# Fitting an antibody to a charged helix and its neighboring loop

How can an antibody grip a surface where acids, bases and a histidine lie side by side? Covering these groups strips away their water, so a binder must offer polar partners while also fitting the nonpolar atoms between them. The target here is a Cro/C1-type helix-turn-helix DNA-binding domain-containing protein from Eubacteriales.

Target sequence: MSRTSEYKKEHDTKNIFYVKKYGKMHVCLAEIIERKHMTRNALARATDTRFEVVKKWYDDSITSIDLDVLARFCYVLDCKPEDLIKYQIEES

Starting antibody Fv: VH: EVKLVESGGGLGQPGGSLRLSCATSGFTFSSSVLNWARQPPGKALEWLGFIRTKVEGDTTEYSASVKGRFTISRDNSQGILYLQMNTLRAEDSATYYCAREDLFGFDYWGQGTSVTVSS VL: DVLMTQTPLSLPVSLGDQASISCRFSQSIVSSNGNTWVEWYLQKSGQSPKLLIYKASNRASGVPDRFSGSGSGTDFTLKISRVEAEDLGVYYCFQDYGNSHTFGGGTKLEIK

Numbering is sequential along each chain, without an antibody scheme. All structures and outcomes come from a prediction model, and real binding may differ. Each design is compared with the current lead, initially the starting antibody.

## Design 1

Q: What do heavy R52Y and light S31N do together?

A: The predicted effect is strongly negative. In the current lead, heavy Arg52 lies against target His37, and light Ser31 hydrogen-bonds to target Glu34. The variant cannot be placed reliably, leaving the cause open.

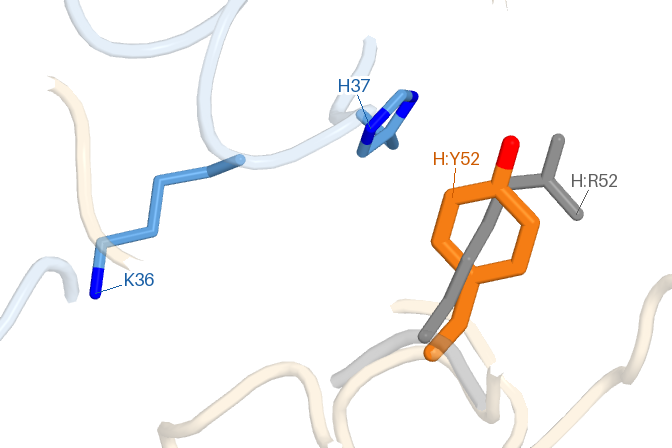
Heavy R52Y is overlaid on the earlier pose near target Lys36 and His37, with the old side chain gray, the new orange and target residues blue. Dashes in these pictures mark polar contacts in a single prediction; the text follows the consensus of the predictions, so the two can differ.

## Design 2

Q: How do heavy E56F and D102S fare?

A: The design ranks lower. Heavy Phe56 touches target Met38 and Ala42 but gives up glutamate's hydrogen bonds to target Thr39. Heavy Ser102 keeps the backbone bond to target Arg35. Neither substitution can be blamed separately.

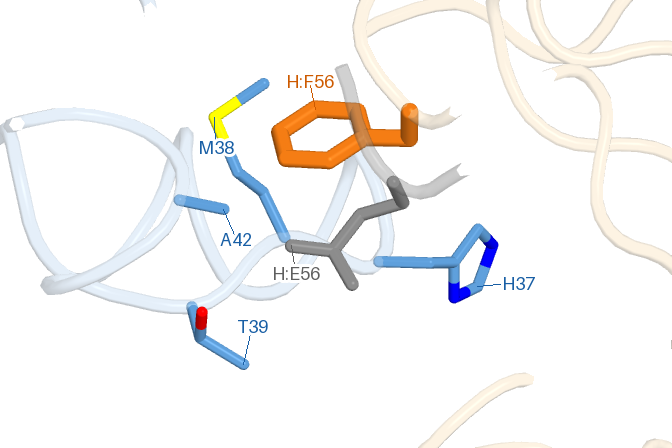
Heavy E56F is shown with target His37, Met38, Thr39 and Ala42.

## Design 3

Q: What follows from heavy F50W and G105S?

A: The pair is computed to be very unfavorable. Heavy position 50 still meets target His37, and heavy position 105 still grazes target Arg35. Larger side chains may crowd the site, but the contacts do not explain the drop.

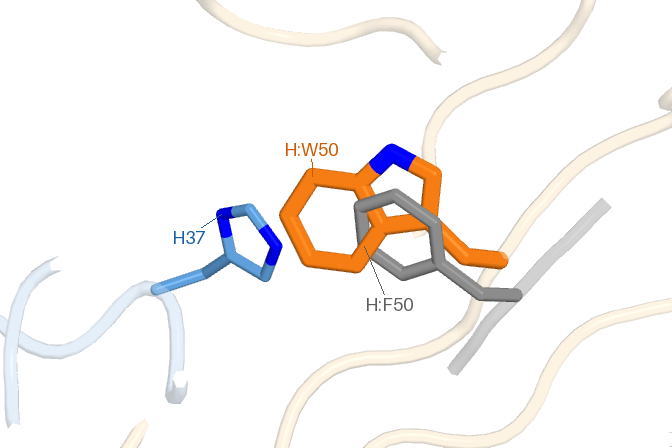
Heavy F50W is shown beside target His37.

## Design 4

Q: Where do heavy E56N and L103Y place the design?

A: It ranks far lower, with no dependable binding geometry. Heavy Leu103 originally fits against target Ile32, Lys36 and Asp83, while heavy Glu56 bonds to target Thr39. Tyrosine may be too bulky, or asparagine too short.

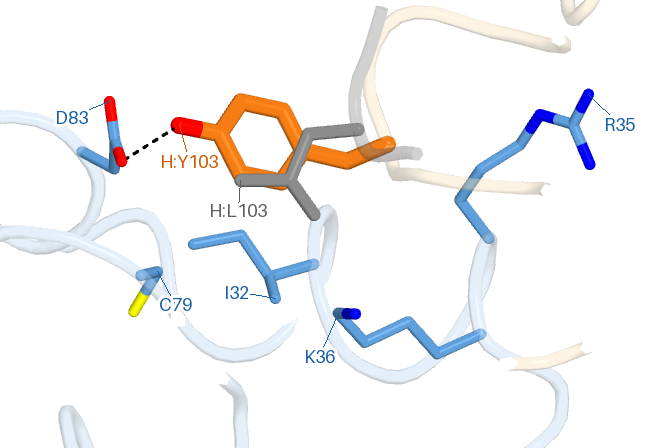
Heavy L103Y appears among target Ile32, Arg35, Lys36, Cys79 and Asp83.

## Design 5

Q: What is the effect of heavy F27L with light S31D?

A: The predicted effect is strongly negative, and the pose is uncertain. Heavy Phe27 has no lasting target contact, though it may support its loop. Light Asp31 puts an acid where serine bonded to target Glu34, so repulsion is plausible.

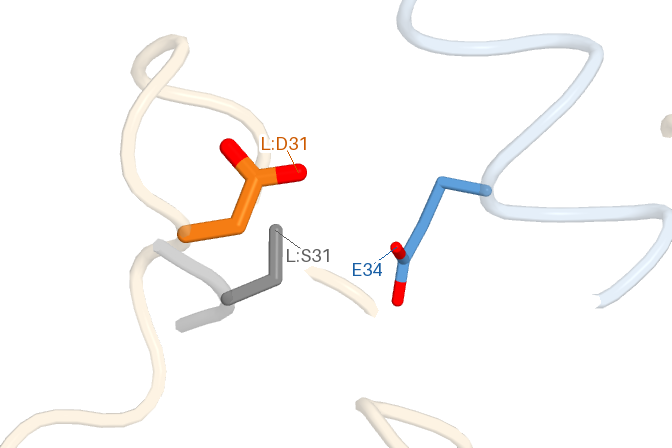
Light S31D is shown with target Glu34.

## Design 6

Q: How do light D96A and H101Y fare?

A: The design ranks higher and becomes the current lead. Light Ala96 gives up a salt bridge to target Arg35 and a hydrogen bond to target His37. Light Tyr101, however, packs against and hydrogen-bonds to that histidine, which the old side chain only brushed. This may outweigh the losses, which include hydrogen bonds from heavy Glu101 and Asp102, although the substitutions are not tested apart.

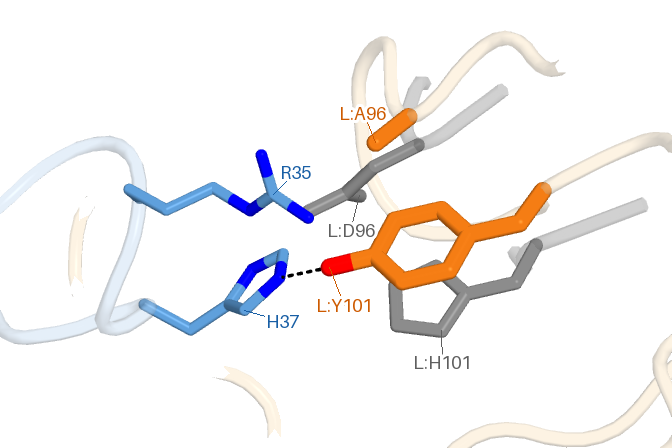
Light H101Y and D96A appear with target Arg35 and His37.

## Design 7

Q: What happens with heavy R52H and F106A?

A: They are computed to be highly unfavorable. Heavy His52 retains contact with target His37, and heavy position 106 remains marginal to target Arg35, but heavy Leu103 loses target Lys36. Removing the phenyl ring may undermine CDR-H3 from within.

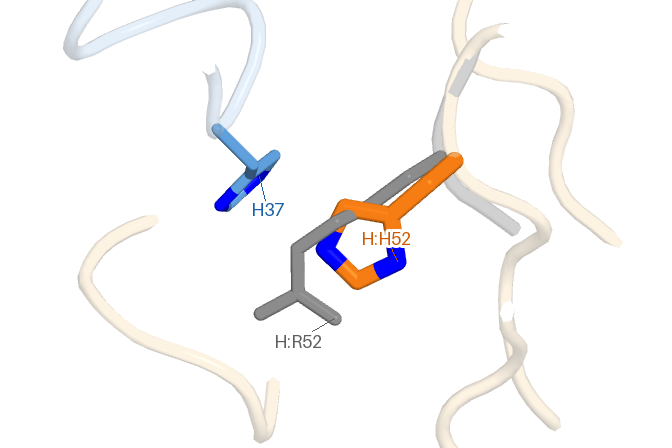
Heavy R52H is shown beside target His37.

## Design 8

Q: What do light W37V and E39D do?

A: The design ranks far lower. Light Trp37 covers target Glu31 and Arg35 and hydrogen-bonds to target Glu34, whereas valine scarcely reaches the arginine. Light Asp39 keeps the salt bridge to that arginine, but the pose shifts and light Lys55 loses its bridge to target Glu31. The smaller pair probably leaves this patch poorly filled.

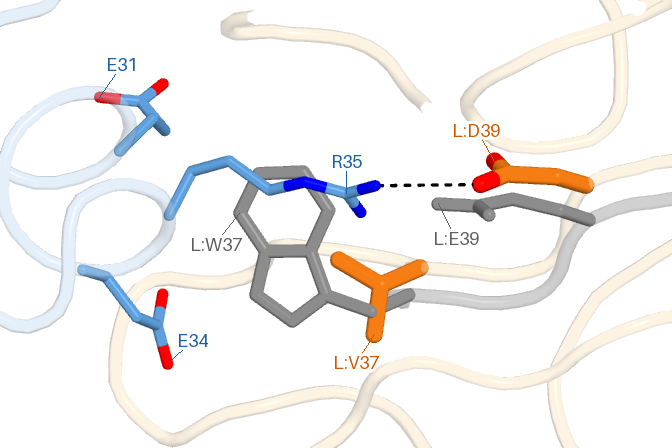
Light W37V and E39D appear with target Glu31, Glu34 and Arg35.

## Design 9

Q: How do heavy S31R and V33Q compare with the current lead?

A: Their predicted effect is strongly negative. Heavy Arg31 reaches target Tyr75 and Val76 but loses the backbone bond to target Lys36. Heavy Gln33 bonds to target His37 while surrendering valine's packing against that lysine, and heavy Glu56 loses a bond to target Thr39. The new contacts apparently fail to repay the old.

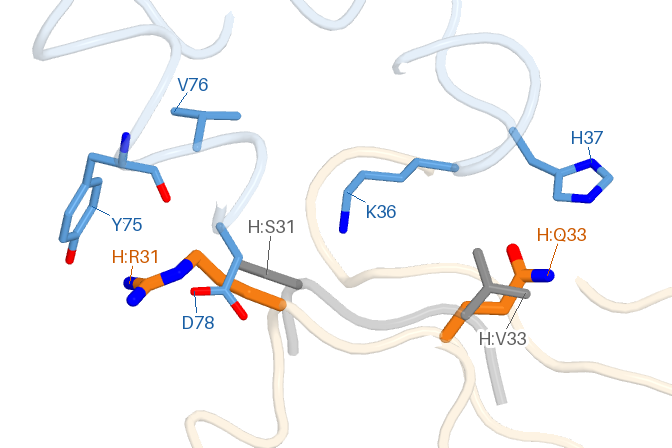
Heavy S31R and V33Q appear with target Lys36, His37, Tyr75, Val76 and Asp78.

## Design 10

Q: What results from heavy S31L and E101D plus light N35V?

A: The combination is computed to be favorable, and all three carry forward. Heavy Leu31 replaces a hydrogen bond to target Val76 with nonpolar packing, a plausible gain. Heavy Asp101 preserves the salt bridge to target Arg35. Light Val35 drops the bond to target Glu34, which light Trp37 now lies against, and heavy Arg52 gains a bond to the backbone of target His37. No single substitution can take the credit.

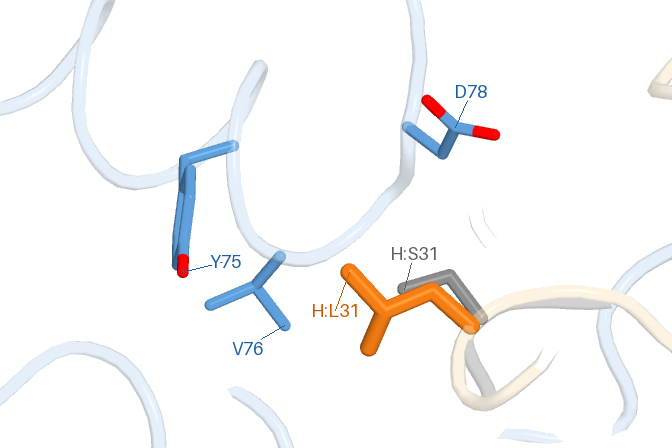
Heavy S31L is shown with target Tyr75, Val76 and Asp78.

## Design 11

Q: What happens when heavy G105D joins heavy F106E?

A: The design ranks lower. Both positions lose their faint contact with target Arg35. Heavy Phe104 gains packing against target Glu31 and Ile32, but target His37 loses bonds from heavy Arg52 and light Asn99. Adjacent acids may distort CDR-H3.

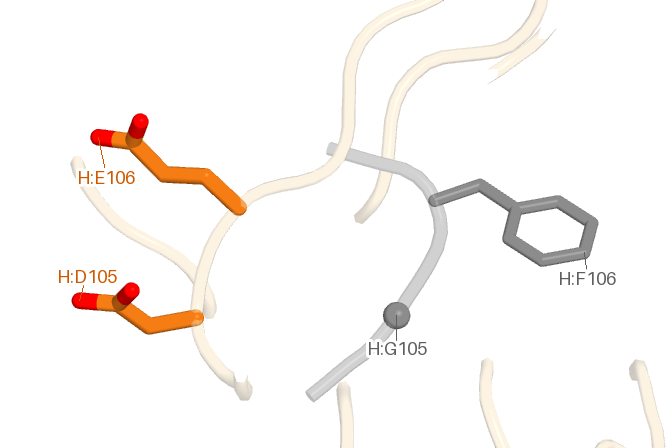
Heavy G105D and F106E are shown with the old binder overlaid on the new pose.

## Design 12

Q: How do heavy E56M and light V35N fare?

A: The ranking is essentially unchanged, so the current lead stays. Heavy Met56 remains against target Met38 without bonding to target Thr39. Light Asn35 regains its bond to target Glu34 and touches target Glu31. These effects may cancel, or each may be small.

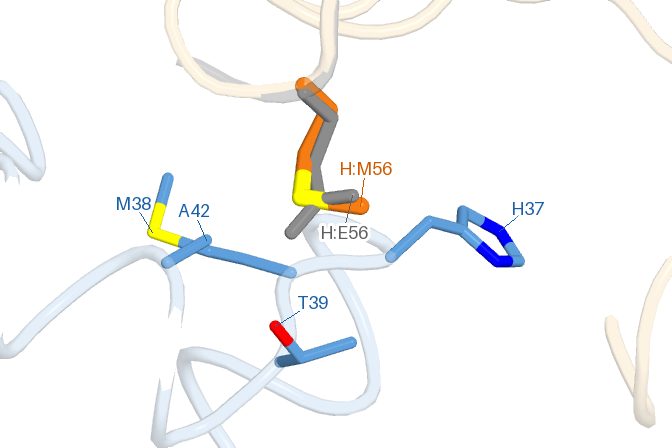
Heavy E56M appears with target His37, Met38, Thr39 and Ala42.

## Design 13

Q: What does heavy F106D do alongside light S31N and V35N?

A: The set is computed to be very unfavorable. Both light asparagines bond to target Glu34, and heavy Thr28 reaches target Asp78. Yet heavy Asp106 has no stable target partner, and heavy Arg52, Glu56 and Leu103 lose interactions with target His37, Thr39 and Asp83, respectively. Such scattered losses suggest disturbed loop support.

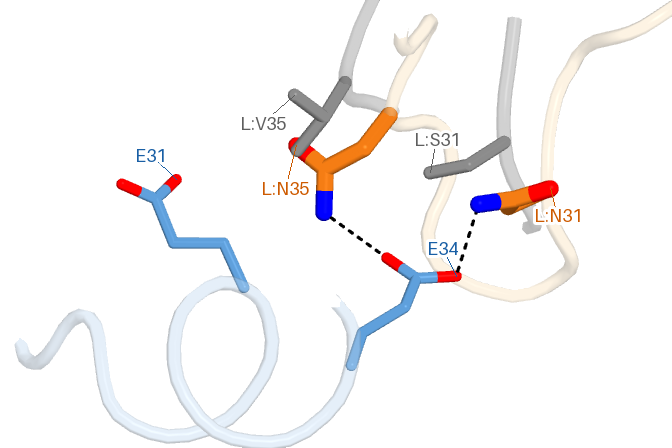
Light V35N and S31N appear with target Glu31 and Glu34.

## Design 14

Q: Where do heavy L31N, heavy F106N and light W37Y place the design?

A: It ranks far lower. Heavy Asn31 trades packing against target Val76 for a bond to the backbone of target Tyr75. Light Tyr37 keeps much of tryptophan's role, but target His37 loses bonds from heavy Arg52 and light Asn99. Heavy Asn106 still skims target Arg35, so any cost of the missing ring is probably indirect.

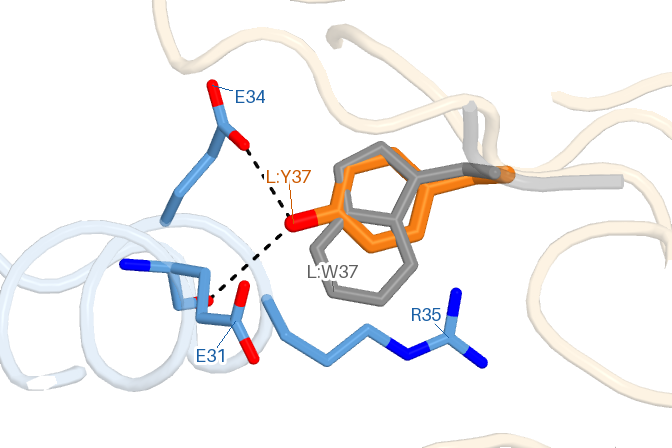
Light W37Y is shown with target Glu31, Glu34 and Arg35.

## Design 15

Q: What follows from heavy S32R and F106Y?

A: The predicted effect is neutral, and neither is kept. Heavy Arg32 forms a salt bridge with target Asp78 but approaches the like charge of target Lys36, which loses its bond to heavy Leu31. Attraction and repulsion may balance. Heavy Tyr106 hardly contacts the target, and its tolerance suggests that a ring matters there structurally.

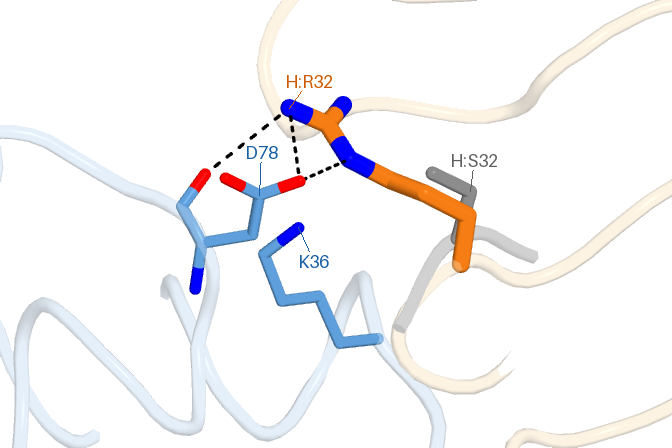
Heavy S32R appears with target Lys36 and Asp78.

## Design 16

Q: What do heavy E56M and D101Q do together?

A: The predicted effect is positive, making this the current lead. Heavy Met56 lies against target Met38 and Thr39. Heavy Gln101 exchanges the salt bridge with target Arg35 for a bond to its backbone, and the backbone of heavy Asp102 bonds to that arginine again. Hydrogen bonds to target Lys36 and His37 are lost elsewhere. Burying less charge may help. Design 12 hints that glutamine matters more than methionine, but does not isolate it.

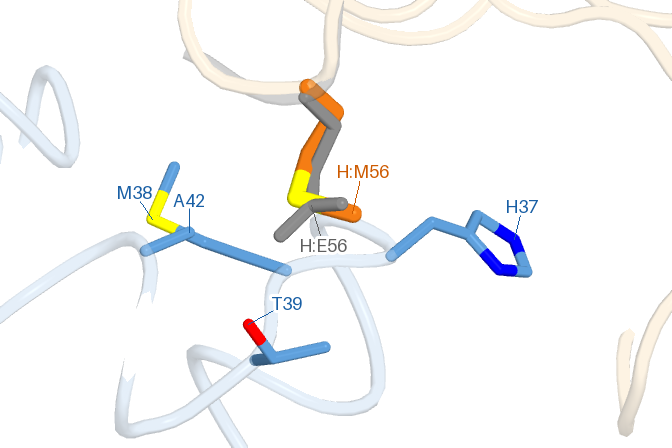
Heavy E56M is shown near target His37, Met38, Thr39 and Ala42.

## Design 17

Q: How do heavy T28N and M56E fare?

A: The design ranks about level and is not adopted. Heavy Asn28 bonds to target Asp78, where threonine had no persistent contact, and heavy Glu56 restores the bonds to target Thr39. Light Trp37 loses packing against target Glu34. The added hydrogen bonds may merely replace those made with water.

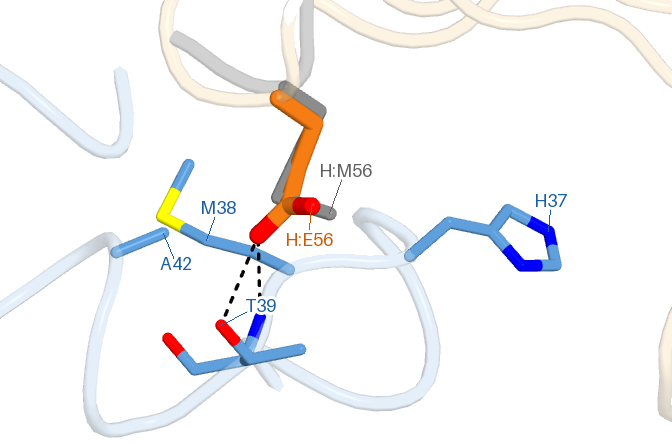
Heavy M56E appears with target His37, Met38, Thr39 and Ala42.

## What this target wants from a binder

Design 16 is the overall best, ranking far higher than the start with a confidently predicted interface. It carries heavy S31L, E56M and E101Q, and light N35V, D96A and H101Y.

Final sequence: VH: EVKLVESGGGLGQPGGSLRLSCATSGFTFSLSVLNWARQPPGKALEWLGFIRTKVMGDTTEYSASVKGRFTISRDNSQGILYLQMNTLRAEDSATYYCARQDLFGFDYWGQGTSVTVSS VL: DVLMTQTPLSLPVSLGDQASISCRFSQSIVSSNGVTWVEWYLQKSGQSPKLLIYKASNRASGVPDRFSGSGSGTDFTLKISRVEAEDLGVYYCFQAYGNSYTFGGGTKLEIK

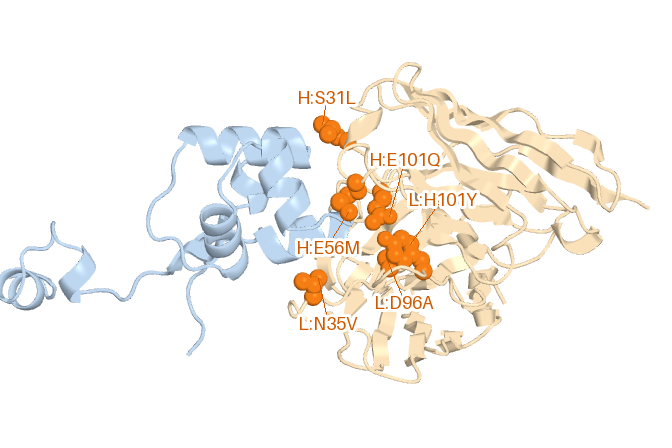
The final complex shows the target in pale blue and the binder in pale orange, with side chains changed from the start as orange spheres.

The predictions favor enclosing target Arg35 and His37 with rings and selected polar groups. The arginine meets aromatic light Trp37, acidic light Glu39, neutral heavy Gln101 and the backbone of heavy Asp102. The histidine sits among heavy Val33, Phe50 and Arg52 and light Tyr101. Small hydrogen-bond donors, light Ser31 and Asn33, suit target Glu34, while light Lys55 counters target Glu31.

Around this center, they favor nonpolar side chains: heavy Leu31 on target Val76, heavy Val55 and Met56 on target Met38, and heavy Leu103 on target Ile32. Glutamate also appears acceptable at heavy position 56.

Since substitutions come in groups, the cautions are inferences. The predictions disfavor losing the aromatic ring at heavy position 106, replacing heavy Arg52 or light Ser31 or Trp37, and enlarging heavy Val33, Phe50 or Leu103. Extra salt bridges and hydrogen bonds do not by themselves ensure better predicted binding.